The target is ClpS, a bacterial adapter protein that delivers substrates to the ATP-dependent Clp protease.

Target sequence: MRKRSPFPNILPPRADAGGPATAPGVIETISEETKTNLAPPWHVIVRNDPINLMTYVTMVFQKVFGYTRQKAERHMMEVHKRGQSIVWTGGREPAEHYVRVLQQYHLLALMEQAEP

The site of interest includes the target's helical residues Met54, Thr55, Tyr56, Met59, Val60, Lys63, Gln104 and Tyr105, together with Ile51, Leu53 and His106 in loops. The binder is a nanobody of 113 residues, numbered sequentially along the chain rather than by an antibody scheme.

Starting sequence: DVQLQASGGGSVQAGGSLRLSCVASQNVSSFLLLGWYRQVPGSQRERVALIAGDETSYAGSVEGRFTISRDNAKNSIYLQMNNLKPEDSAVYYCRALDDKSYWGQGTQVTVSS

Backbone model:
């Protein structure tokens, strides 16, 4: 247990529950990723937009992240009830990709770096 | 490839009604989002009314006056526009979205004082 990652996305996306499986041939090794956690990760955040339908937002989260309906609905409810949700966390370049895709689906998406 | 054919626009006096229709070449029930948008020259296209599954949403400026509906048997969506105002004058576009966005050709609505 000496190797501890506070962030489930320091490995290929498929190691995070519901993350896309986009890293072919990459074998997950938590130990090898320890030194890559020196910088805080990036949060992908979706903010509430009153015109967007709850059903639509749920379907977008399932499509973009490969989330189960239950996980996608949990994030959608956080957006609706709390004004926003951290829907994904990980490296800068994947976070930038997800923000662009979510914006193409007309969601109010942004990213910010996590606090140390 | 999906084709959307919008119709039902026209000229009407303020306070009047129009019903817009949009016929899809494929089953409308297969799309994540269906909706109506409108545009006046020189402005961005704005959302008017959306439907996903059984849930609907409206822009604040049209809520209570406009109603979006879907008829799966006719592969169509509709926009019932009541109590029309001059500021509702625009080209209205229907949209269908799955992993791609498809747009109708537009239908002009003109509301006179």
């Amino acid at each position: 247990m000496r190797k501890r990652s506070p962030f489930p996305n320091i490995l290929p996306p498929r190691a995070d529950a519901g993350g896309p499986a986009t890293a072919p041939g990459v074998i997950e090794t938590i130990s090898e990723e320890t030194k890559t956690n020196l910088a805080p990760p990036w949060h992908v955040i979706v903010r509430n937009d009153p015109i967007n339908l709850m059903t639509y937002v749920t379907m977008v989260f399932q499509k973009v992240f490969g989330y189960t309906r239950q996980k996608a609905e949990r994030h959608m409810m956080e957006v609706h009830k709390r004004g926003q949700s951290i829907v994904w966390t990980g490296g800068r370049e994947p976070a930038e990709h997800y923000v662009r895709v979510l914006q193409q689906y007309h969601l109010l998406a942004l990213m910010e770096q996590a606090e140390p | 490839d999906v084709q959307l054919q919008a119709s039902g626009g026209g000229s009407v006096q303020a306070g009047g009604s129009l019903r817009l229709s949009c016929v899809a070449s494929q089953n409308v029930s297969s799309f994540l989002l269906l909706g109506w948008y409108r545009q006046v020259p020189g402005s961005q296209r704005e959302r008017v009314a959306l439907i996903a599954g059984d849930e609907t949403s409206y822009a604040g400026s049209v809520e209570g006056r406009f109603t979006i509906s879907r008829d799966n048997a006719k592969n169509s969506i509709y926009l019932q526009m009541n109590n029309l105002k001059p500021e509702d004058s625009a080209v209205y576009y229907c949209r269908a979205l799955d992993d791609k966005s498809y747009w109708g050709q537009g239908t002009q609505v003109t509301v006179s004082s």

Every structure and effect described here comes from computational prediction, not from measurement. Each trial is compared with the parent sequence, meaning the best design so far, and replacements are carried forward only when they improve on it.

Trial 1. What do G53R in CDR2 and R95H in CDR3 do to the starting design?

Result: The pair ranks higher and gives the new parent sequence. The starting design cannot be placed reliably on the target, but now binder Arg53 lies against target Thr55 and Met59, while binder His95 just grazes target His106. Arginine's long side chain offers a packing surface that glycine lacks, which may help, although either replacement could be responsible.

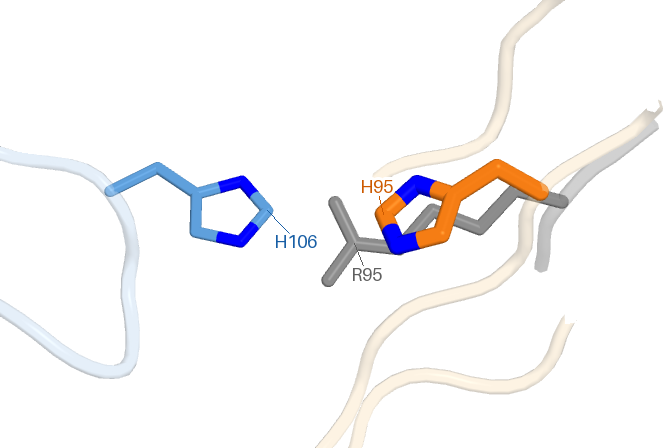
R95H is shown near target His106, with the old side chain in gray, the new one in orange and target residues in blue. In every panel, a dashed line is a polar contact in that particular model; some don't hold up in repeat predictions, and the text doesn't count them.

Trial 2. How does the design respond to E55M and S57T, both in CDR2?

Result: Predicted binding is reduced, and the pose becomes uncertain. In the parent, binder Glu55 rests on target Leu53, Met54 and Thr55, hydrogen bonding to Thr55 and to the backbone of Met54 and Thr55. Binder Ser57 touches target Ile51 and Leu53 and hydrogen bonds to the Ile51 backbone. Threonine keeps a hydroxyl, whereas methionine cannot stand in for a carboxylate, so E55M is the likelier cause, though it is not tested alone.

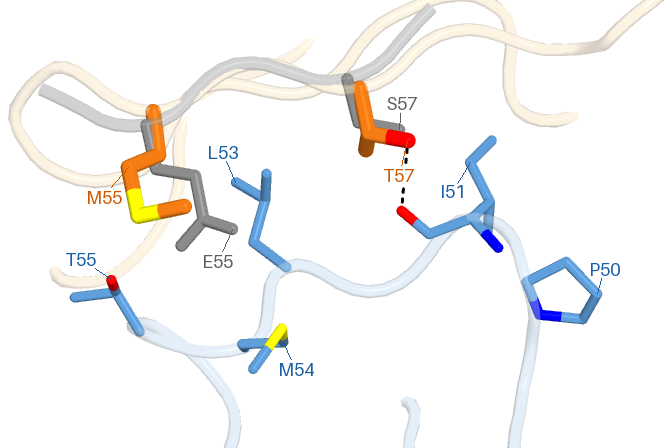
E55M and S57T are shown with target Ile51, Leu53, Met54 and Thr55.

Trial 3. What follows from combining L32W in CDR1 with L50M and E55M in CDR2?

Result: The modelled interface deteriorates sharply, leaving no dependable pose. Binder Leu32 normally nestles among target Tyr56, Met59, Lys63 and Tyr105, and binder Leu50 meets target Ile51. Tryptophan may be too bulky for the space that Leu32 fills, but the Glu55 carboxylate is also gone, so the blame cannot be assigned.

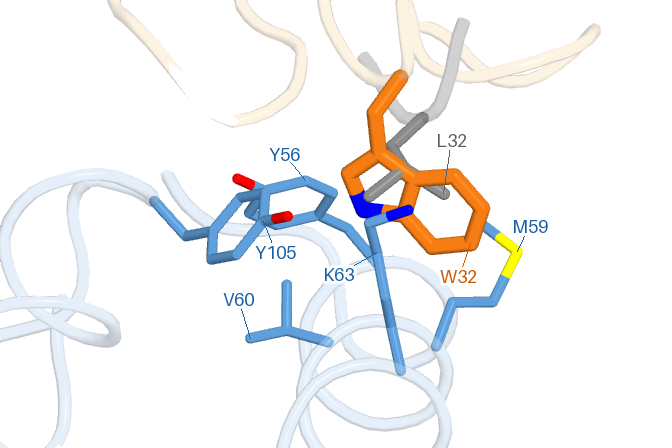
L32W is shown among target Tyr56, Met59, Val60, Lys63 and Tyr105.

Trial 4. What is the effect of D98S in CDR3?

Result: Predicted binding is essentially unchanged, and the parent sequence stays. Aspartate and serine at binder position 98 both merely brush target Tyr105, which suggests that the negative charge contributes little here.

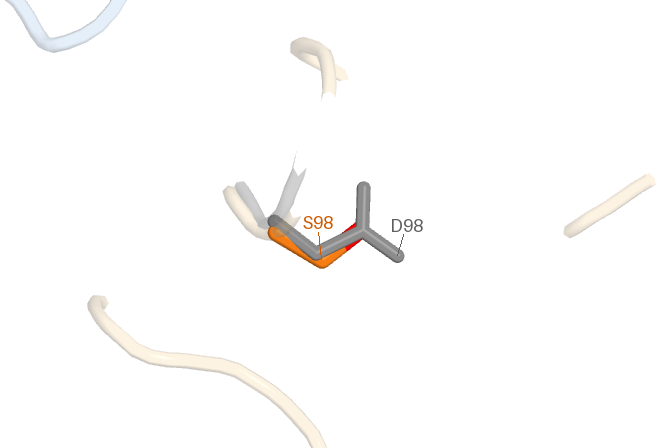
D98S is shown with no target residue close enough to be drawn.

Trial 5. How does L33Y in CDR1 fare?

Result: It ranks far lower. Binder Leu33 sits against target Tyr56, and with tyrosine in its place the complex has no reliable pose. A longer, rigid ring with a polar tip probably fits poorly where a compact aliphatic side chain serves.

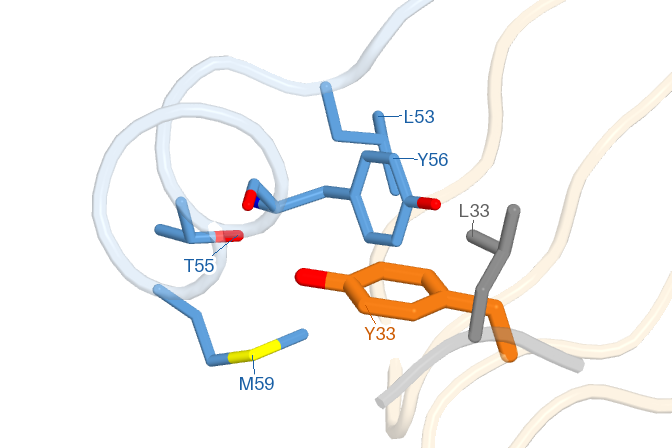
L33Y is shown with target Leu53, Thr55, Tyr56 and Met59.

Trial 6. What happens with E55I in CDR2?

Result: This replacement is predicted to weaken binding greatly, and no convincing pose remains. Isoleucine offers a nonpolar surface to target Leu53 and Met54, but cannot make the hydrogen bonds that binder Glu55 forms around target Thr55. Because this replacement is made alone, it is stronger evidence that the position needs a hydrogen-bond acceptor, although isoleucine's branched shape may also matter.

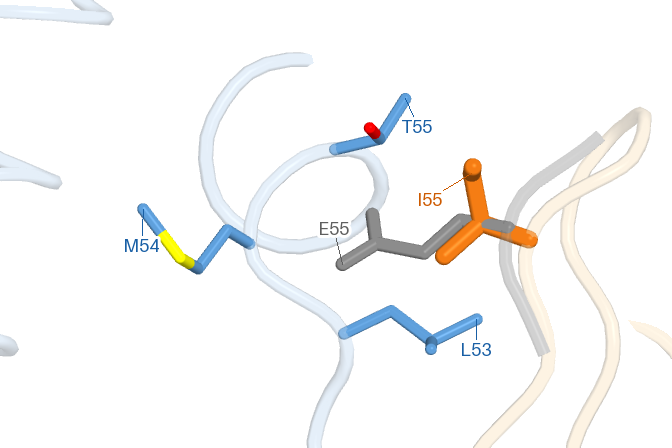
E55I is shown beside target Leu53, Met54 and Thr55.

Trial 7. What does L50I in CDR2 change?

Result: The variant ranks about level with the parent and is not kept. Binder Ile50 retains leucine's contact with target Ile51 and also reaches target Leu53. Meanwhile, binder Glu55 loses its hydrogen bonds to the backbone of target Met54 and Thr55. The gain and loss may offset each other, or those backbone bonds may be dispensable.

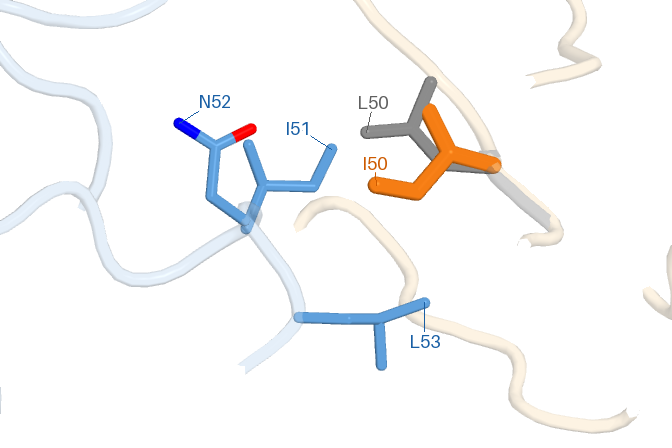
L50I is shown with target Ile51, Asn52 and Leu53, with the old binder laid onto the new pose.

Trial 8. What comes of E55D in CDR2 together with D98E in CDR3?

Result: Predicted binding holds roughly steady, so the parent sequence is retained. The shorter binder Asp55 still touches and hydrogen bonds to target Thr55, but gives up glutamate's other contacts. Binder Glu98 only skims target Lys63 and Tyr105, and binder Asp99 loses a salt bridge to Lys63. Set beside the methionine and isoleucine variants, this suggests that a carboxylate able to reach Thr55 matters more than side-chain length.

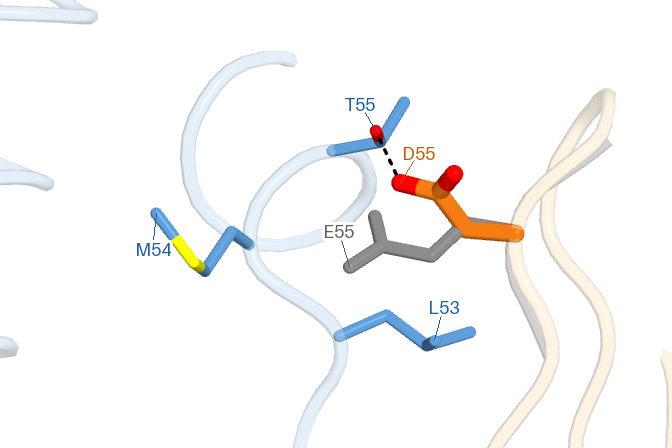
E55D is shown with target Leu53, Met54 and Thr55.

Trial 9. How does L97I in CDR3 compare with the parent?

Result: It outperforms the parent in silico and is carried forward. Leucine and isoleucine at binder position 97 both lean on target Tyr105 and His106, so the contacts do not explain the gain. Branching closer to the backbone might steady the loop or fit the rings more snugly.

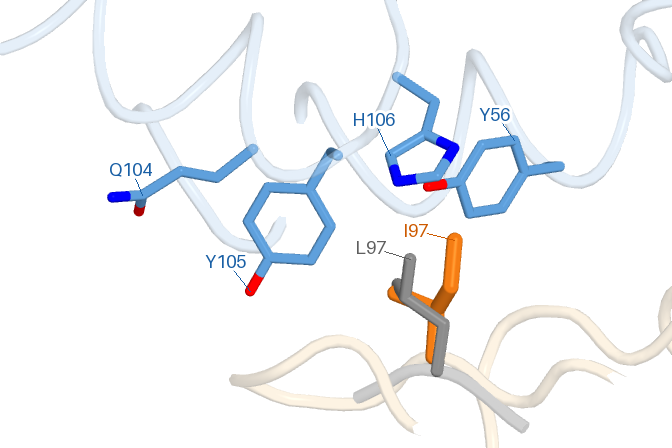
L97I is shown with target Tyr56, Gln104, Tyr105 and His106.

Trial 10. What is the combined effect of S57D in CDR2 with D98K and S101D in CDR3?

Result: Predicted binding is greatly improved, and all three enter the parent sequence. The pose shifts. Binder Asp57 trades serine's contacts with target Ile51 for packing and a hydrogen bond with target Asn52, while staying against Leu53. In CDR3, glancing contacts become hydrogen bonds: Asp101 bonds to target His106, and Lys98 makes a backbone hydrogen bond with target Tyr105.

Elsewhere, binder Leu33 and Leu50 pick up target Phe7, and binder Ala52 gains target Thr55. Binder Arg47 loses its salt bridge to target Asp49 and its contacts with Ile51 and Asn52. Firmer anchoring of CDR3 is a plausible explanation, but no single replacement can take the credit.

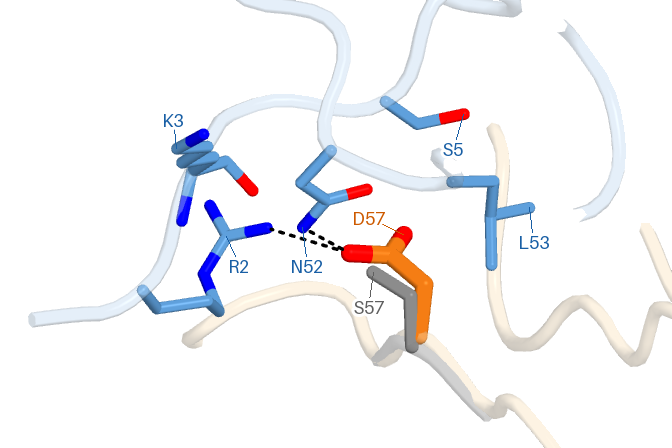
S57D is shown with target Arg2, Lys3, Ser5, Asn52 and Leu53, with the old binder laid onto the new pose.

Trial 11. What does T56L in CDR2 do?

Result: The variant ranks much lower and has no trustworthy pose. Binder Thr56 makes only faint contact with target Leu53, so lost contacts hardly account for this. Threonine may instead support the shape of the loop next to binder Glu55.

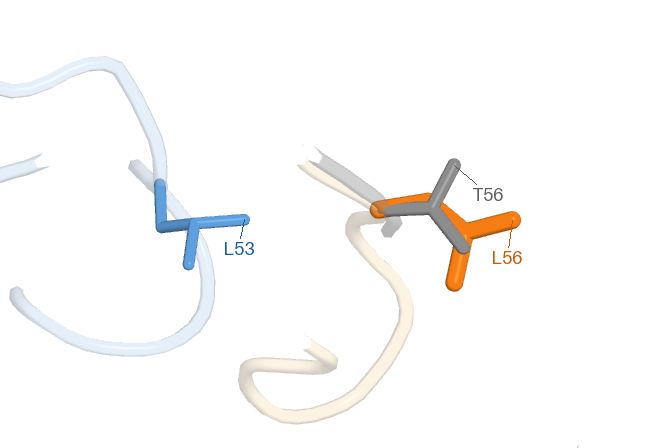
T56L is shown near target Leu53, with the variant laid onto the parent's pose.

Trial 12. How does the interface respond to A52K in CDR2?

Result: The modelled interface deteriorates severely, and the binder is no longer placed with confidence. Binder Ala52 tucks against target Thr55 and Tyr56. That close approach probably leaves no room for a long side chain, and burying lysine's charge would add to the cost.

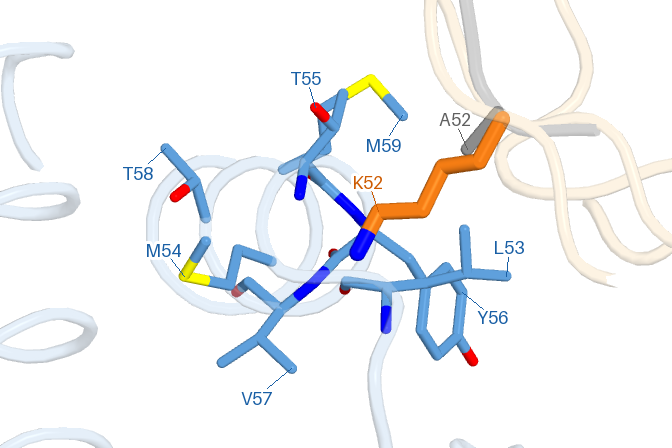
A52K is shown against the target stretch from Leu53 to Met59, with the variant laid onto the parent's pose.

Trial 13. What is the effect of D99E in CDR3?

Result: Predicted binding is about the same, and the replacement is set aside. Either acid at binder position 99 only grazes target Tyr105, consistent with a peripheral role. Binder Trp103 loses contact with target Ile10, at no evident cost.

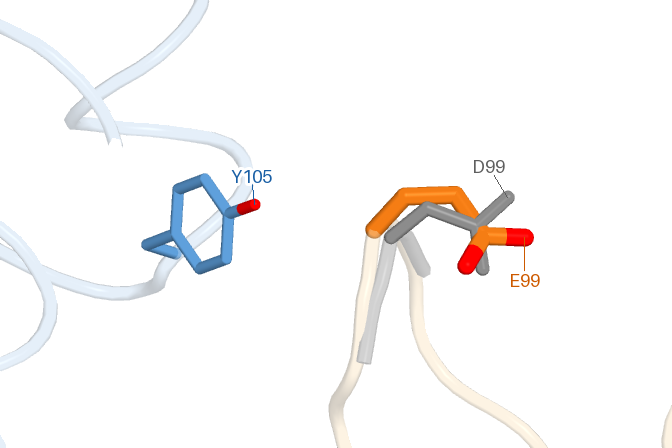
D99E is shown near target Tyr105.

Trial 14. What does E55I do in the current parent sequence?

Result: It again underperforms by a wide margin in silico, with no settled pose. In this parent, binder Glu55 still lies against target Leu53 and Thr55, and hydrogen bonds to Thr55 and the backbone of Met54 and Thr55. The gains made elsewhere apparently cannot compensate for removing this polar anchor.

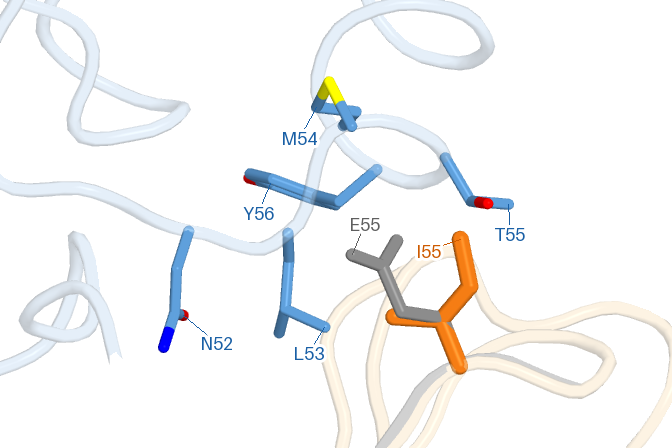
E55I is shown with target Asn52, Leu53, Met54, Thr55 and Tyr56, with the variant laid onto the parent's pose.

Trial 15. What happens when D57S in CDR2 accompanies K98N and D101S in CDR3?

Result: The combination is predicted to weaken binding. Binder Ser57 keeps target Leu53 but lets go of Asn52, while binder Asn98 and Ser101 only brush target Tyr105 and His106, respectively. The hydrogen bonds from all three positions disappear.

The pose also shifts: binder Leu33 and Leu50 leave target Phe7, binder Ile97 moves from target Tyr105 to His106, and binder Arg47 regains target Ile51. This largely undoes trial 10 and supports the value of that set, without separating its members.

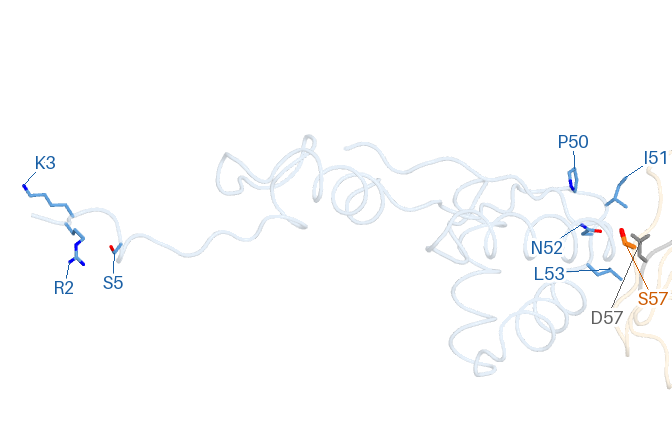
D57S is shown with nearby target residues including Pro50, Ile51, Asn52 and Leu53.

Trial 16. How does R53K in CDR2 fare?

Result: It ranks far lower, and the pose becomes unreliable. Binder Arg53 rests on target Thr55, close to the like charge of target Arg69. Lysine is also positive, so charge alone does not explain the difference. Arginine's reach or its flat guanidinium group may provide a fit that lysine cannot.

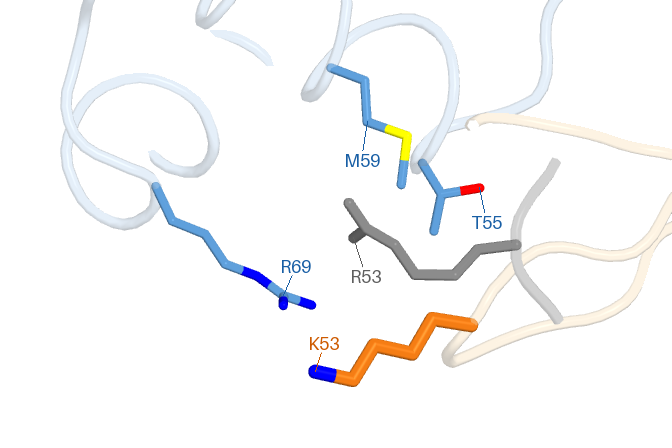
R53K is shown with target Thr55, Met59 and Arg69.

Trial 17. What follows from L32N in CDR1 with T56D in CDR2?

Result: Predicted binding is sharply reduced, with no credible pose. Asparagine puts a polar amide where binder Leu32 fits among target Tyr56, Met59, Lys63 and Tyr105, probably a poor match for that largely nonpolar surface. However, binder Thr56, despite scarcely meeting target Leu53, has already proved sensitive, so either replacement could be the cause.

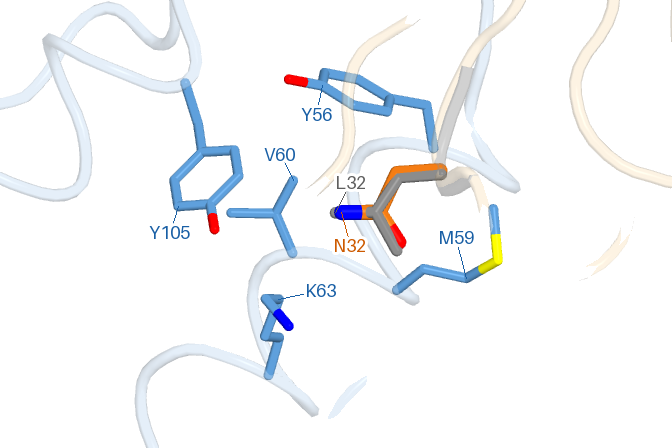
L32N is shown among target Tyr56, Met59, Val60, Lys63 and Tyr105, with the variant laid onto the parent's pose.

Trial 18. What does Y58K in CDR2 change?

Result: The variant falls far below the parent in silico and lacks a reliable pose. Binder Tyr58 has no consistent contact with the target, so the contacts offer no explanation. Its ring may help support the nanobody's own structure beside CDR2.

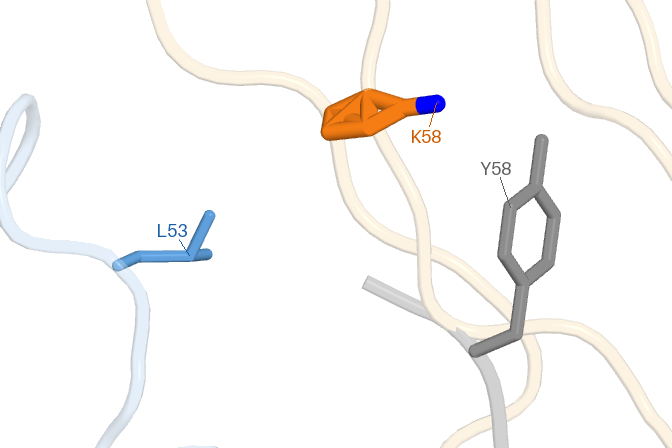
Y58K is shown with target Leu53, with the variant laid onto the parent's pose.

Trial 19. What is the effect of D57N in CDR2?

Result: The replacement is predicted to strengthen binding and is kept. Binder Asn57 stays against target Leu53 but loses aspartate's packing and hydrogen bond with target Asn52. As the pose shifts, binder Asp101 gains packing against target His106, while binder Leu33 and Leu50 leave target Phe7 and binder Trp103 leaves target Ile10.

The Asn52 bond and these contacts near the target's N-terminus therefore appear dispensable. A neutral amide may sit more comfortably beside Leu53 than a charge does, though the contacts do not fully explain the gain.

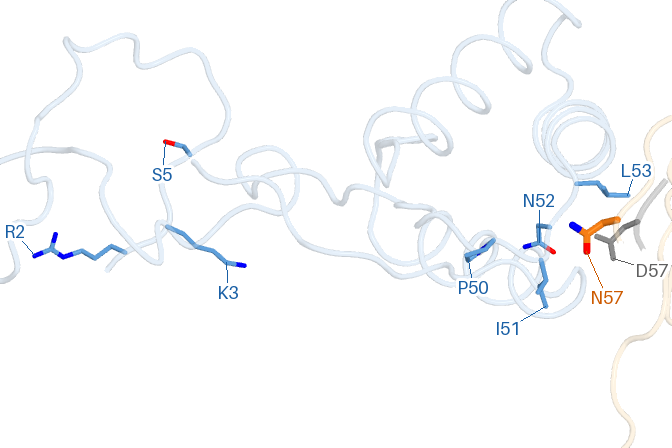
D57N is shown with nearby target residues including Pro50, Ile51, Asn52 and Leu53.

The design from trial 19 is the best overall. It carries G53R, S57N, R95H, L97I, D98K and S101D relative to the start, ranks far higher, and has a confidently predicted interface.

Final sequence: DVQLQASGGGSVQAGGSLRLSCVASQNVSSFLLLGWYRQVPGSQRERVALIARDETNYAGSVEGRFTISRDNAKNSIYLQMNNLKPEDSAVYYCHAIKDKDYWGQGTQVTVSS

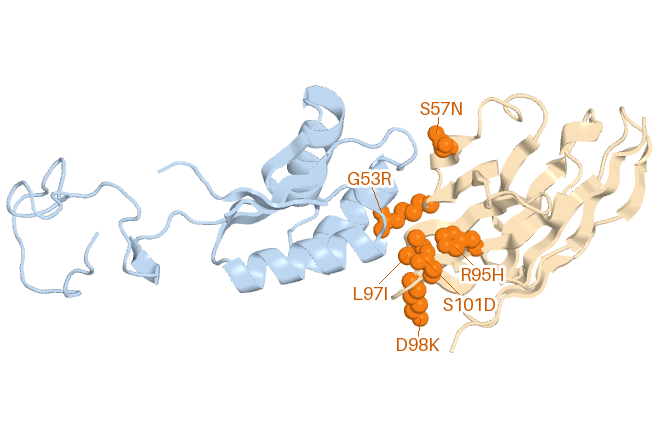
The whole final complex is shown with the target in pale blue, the binder in pale orange and the side chains that differ from the start as orange spheres.

For this target, the predictions favor aliphatic side chains against its aromatic and nonpolar patch. Binder Leu32 covers target Tyr56, Met59 and Tyr105, binder Leu33 meets Tyr56, and binder Ile97, preferred to leucine, lies against Tyr56 and Tyr105.

Around target Leu53, Met54 and Thr55, they favor a small Ala52, an arginine at 53 and a carboxylate at 55 on the binder, with glutamate making the fuller set of hydrogen bonds. Asparagine is preferred to aspartate at binder position 57. At the other end of the site, binder Asp101 hydrogen bonds to target His106, although its benefit is seen only in combination. Binder positions 50 and 99 accept the conservative replacements tried, and position 98 tolerates several polar residues in the earlier pose.

The predictions argue against methionine or isoleucine at binder position 55, lysine at 52 or 53, and tyrosine at 33. Tryptophan and asparagine at 32 are also suspect, though neither is tested alone. Binder Thr56 and Tyr58 are best left in place, even though they make little direct contact with the target.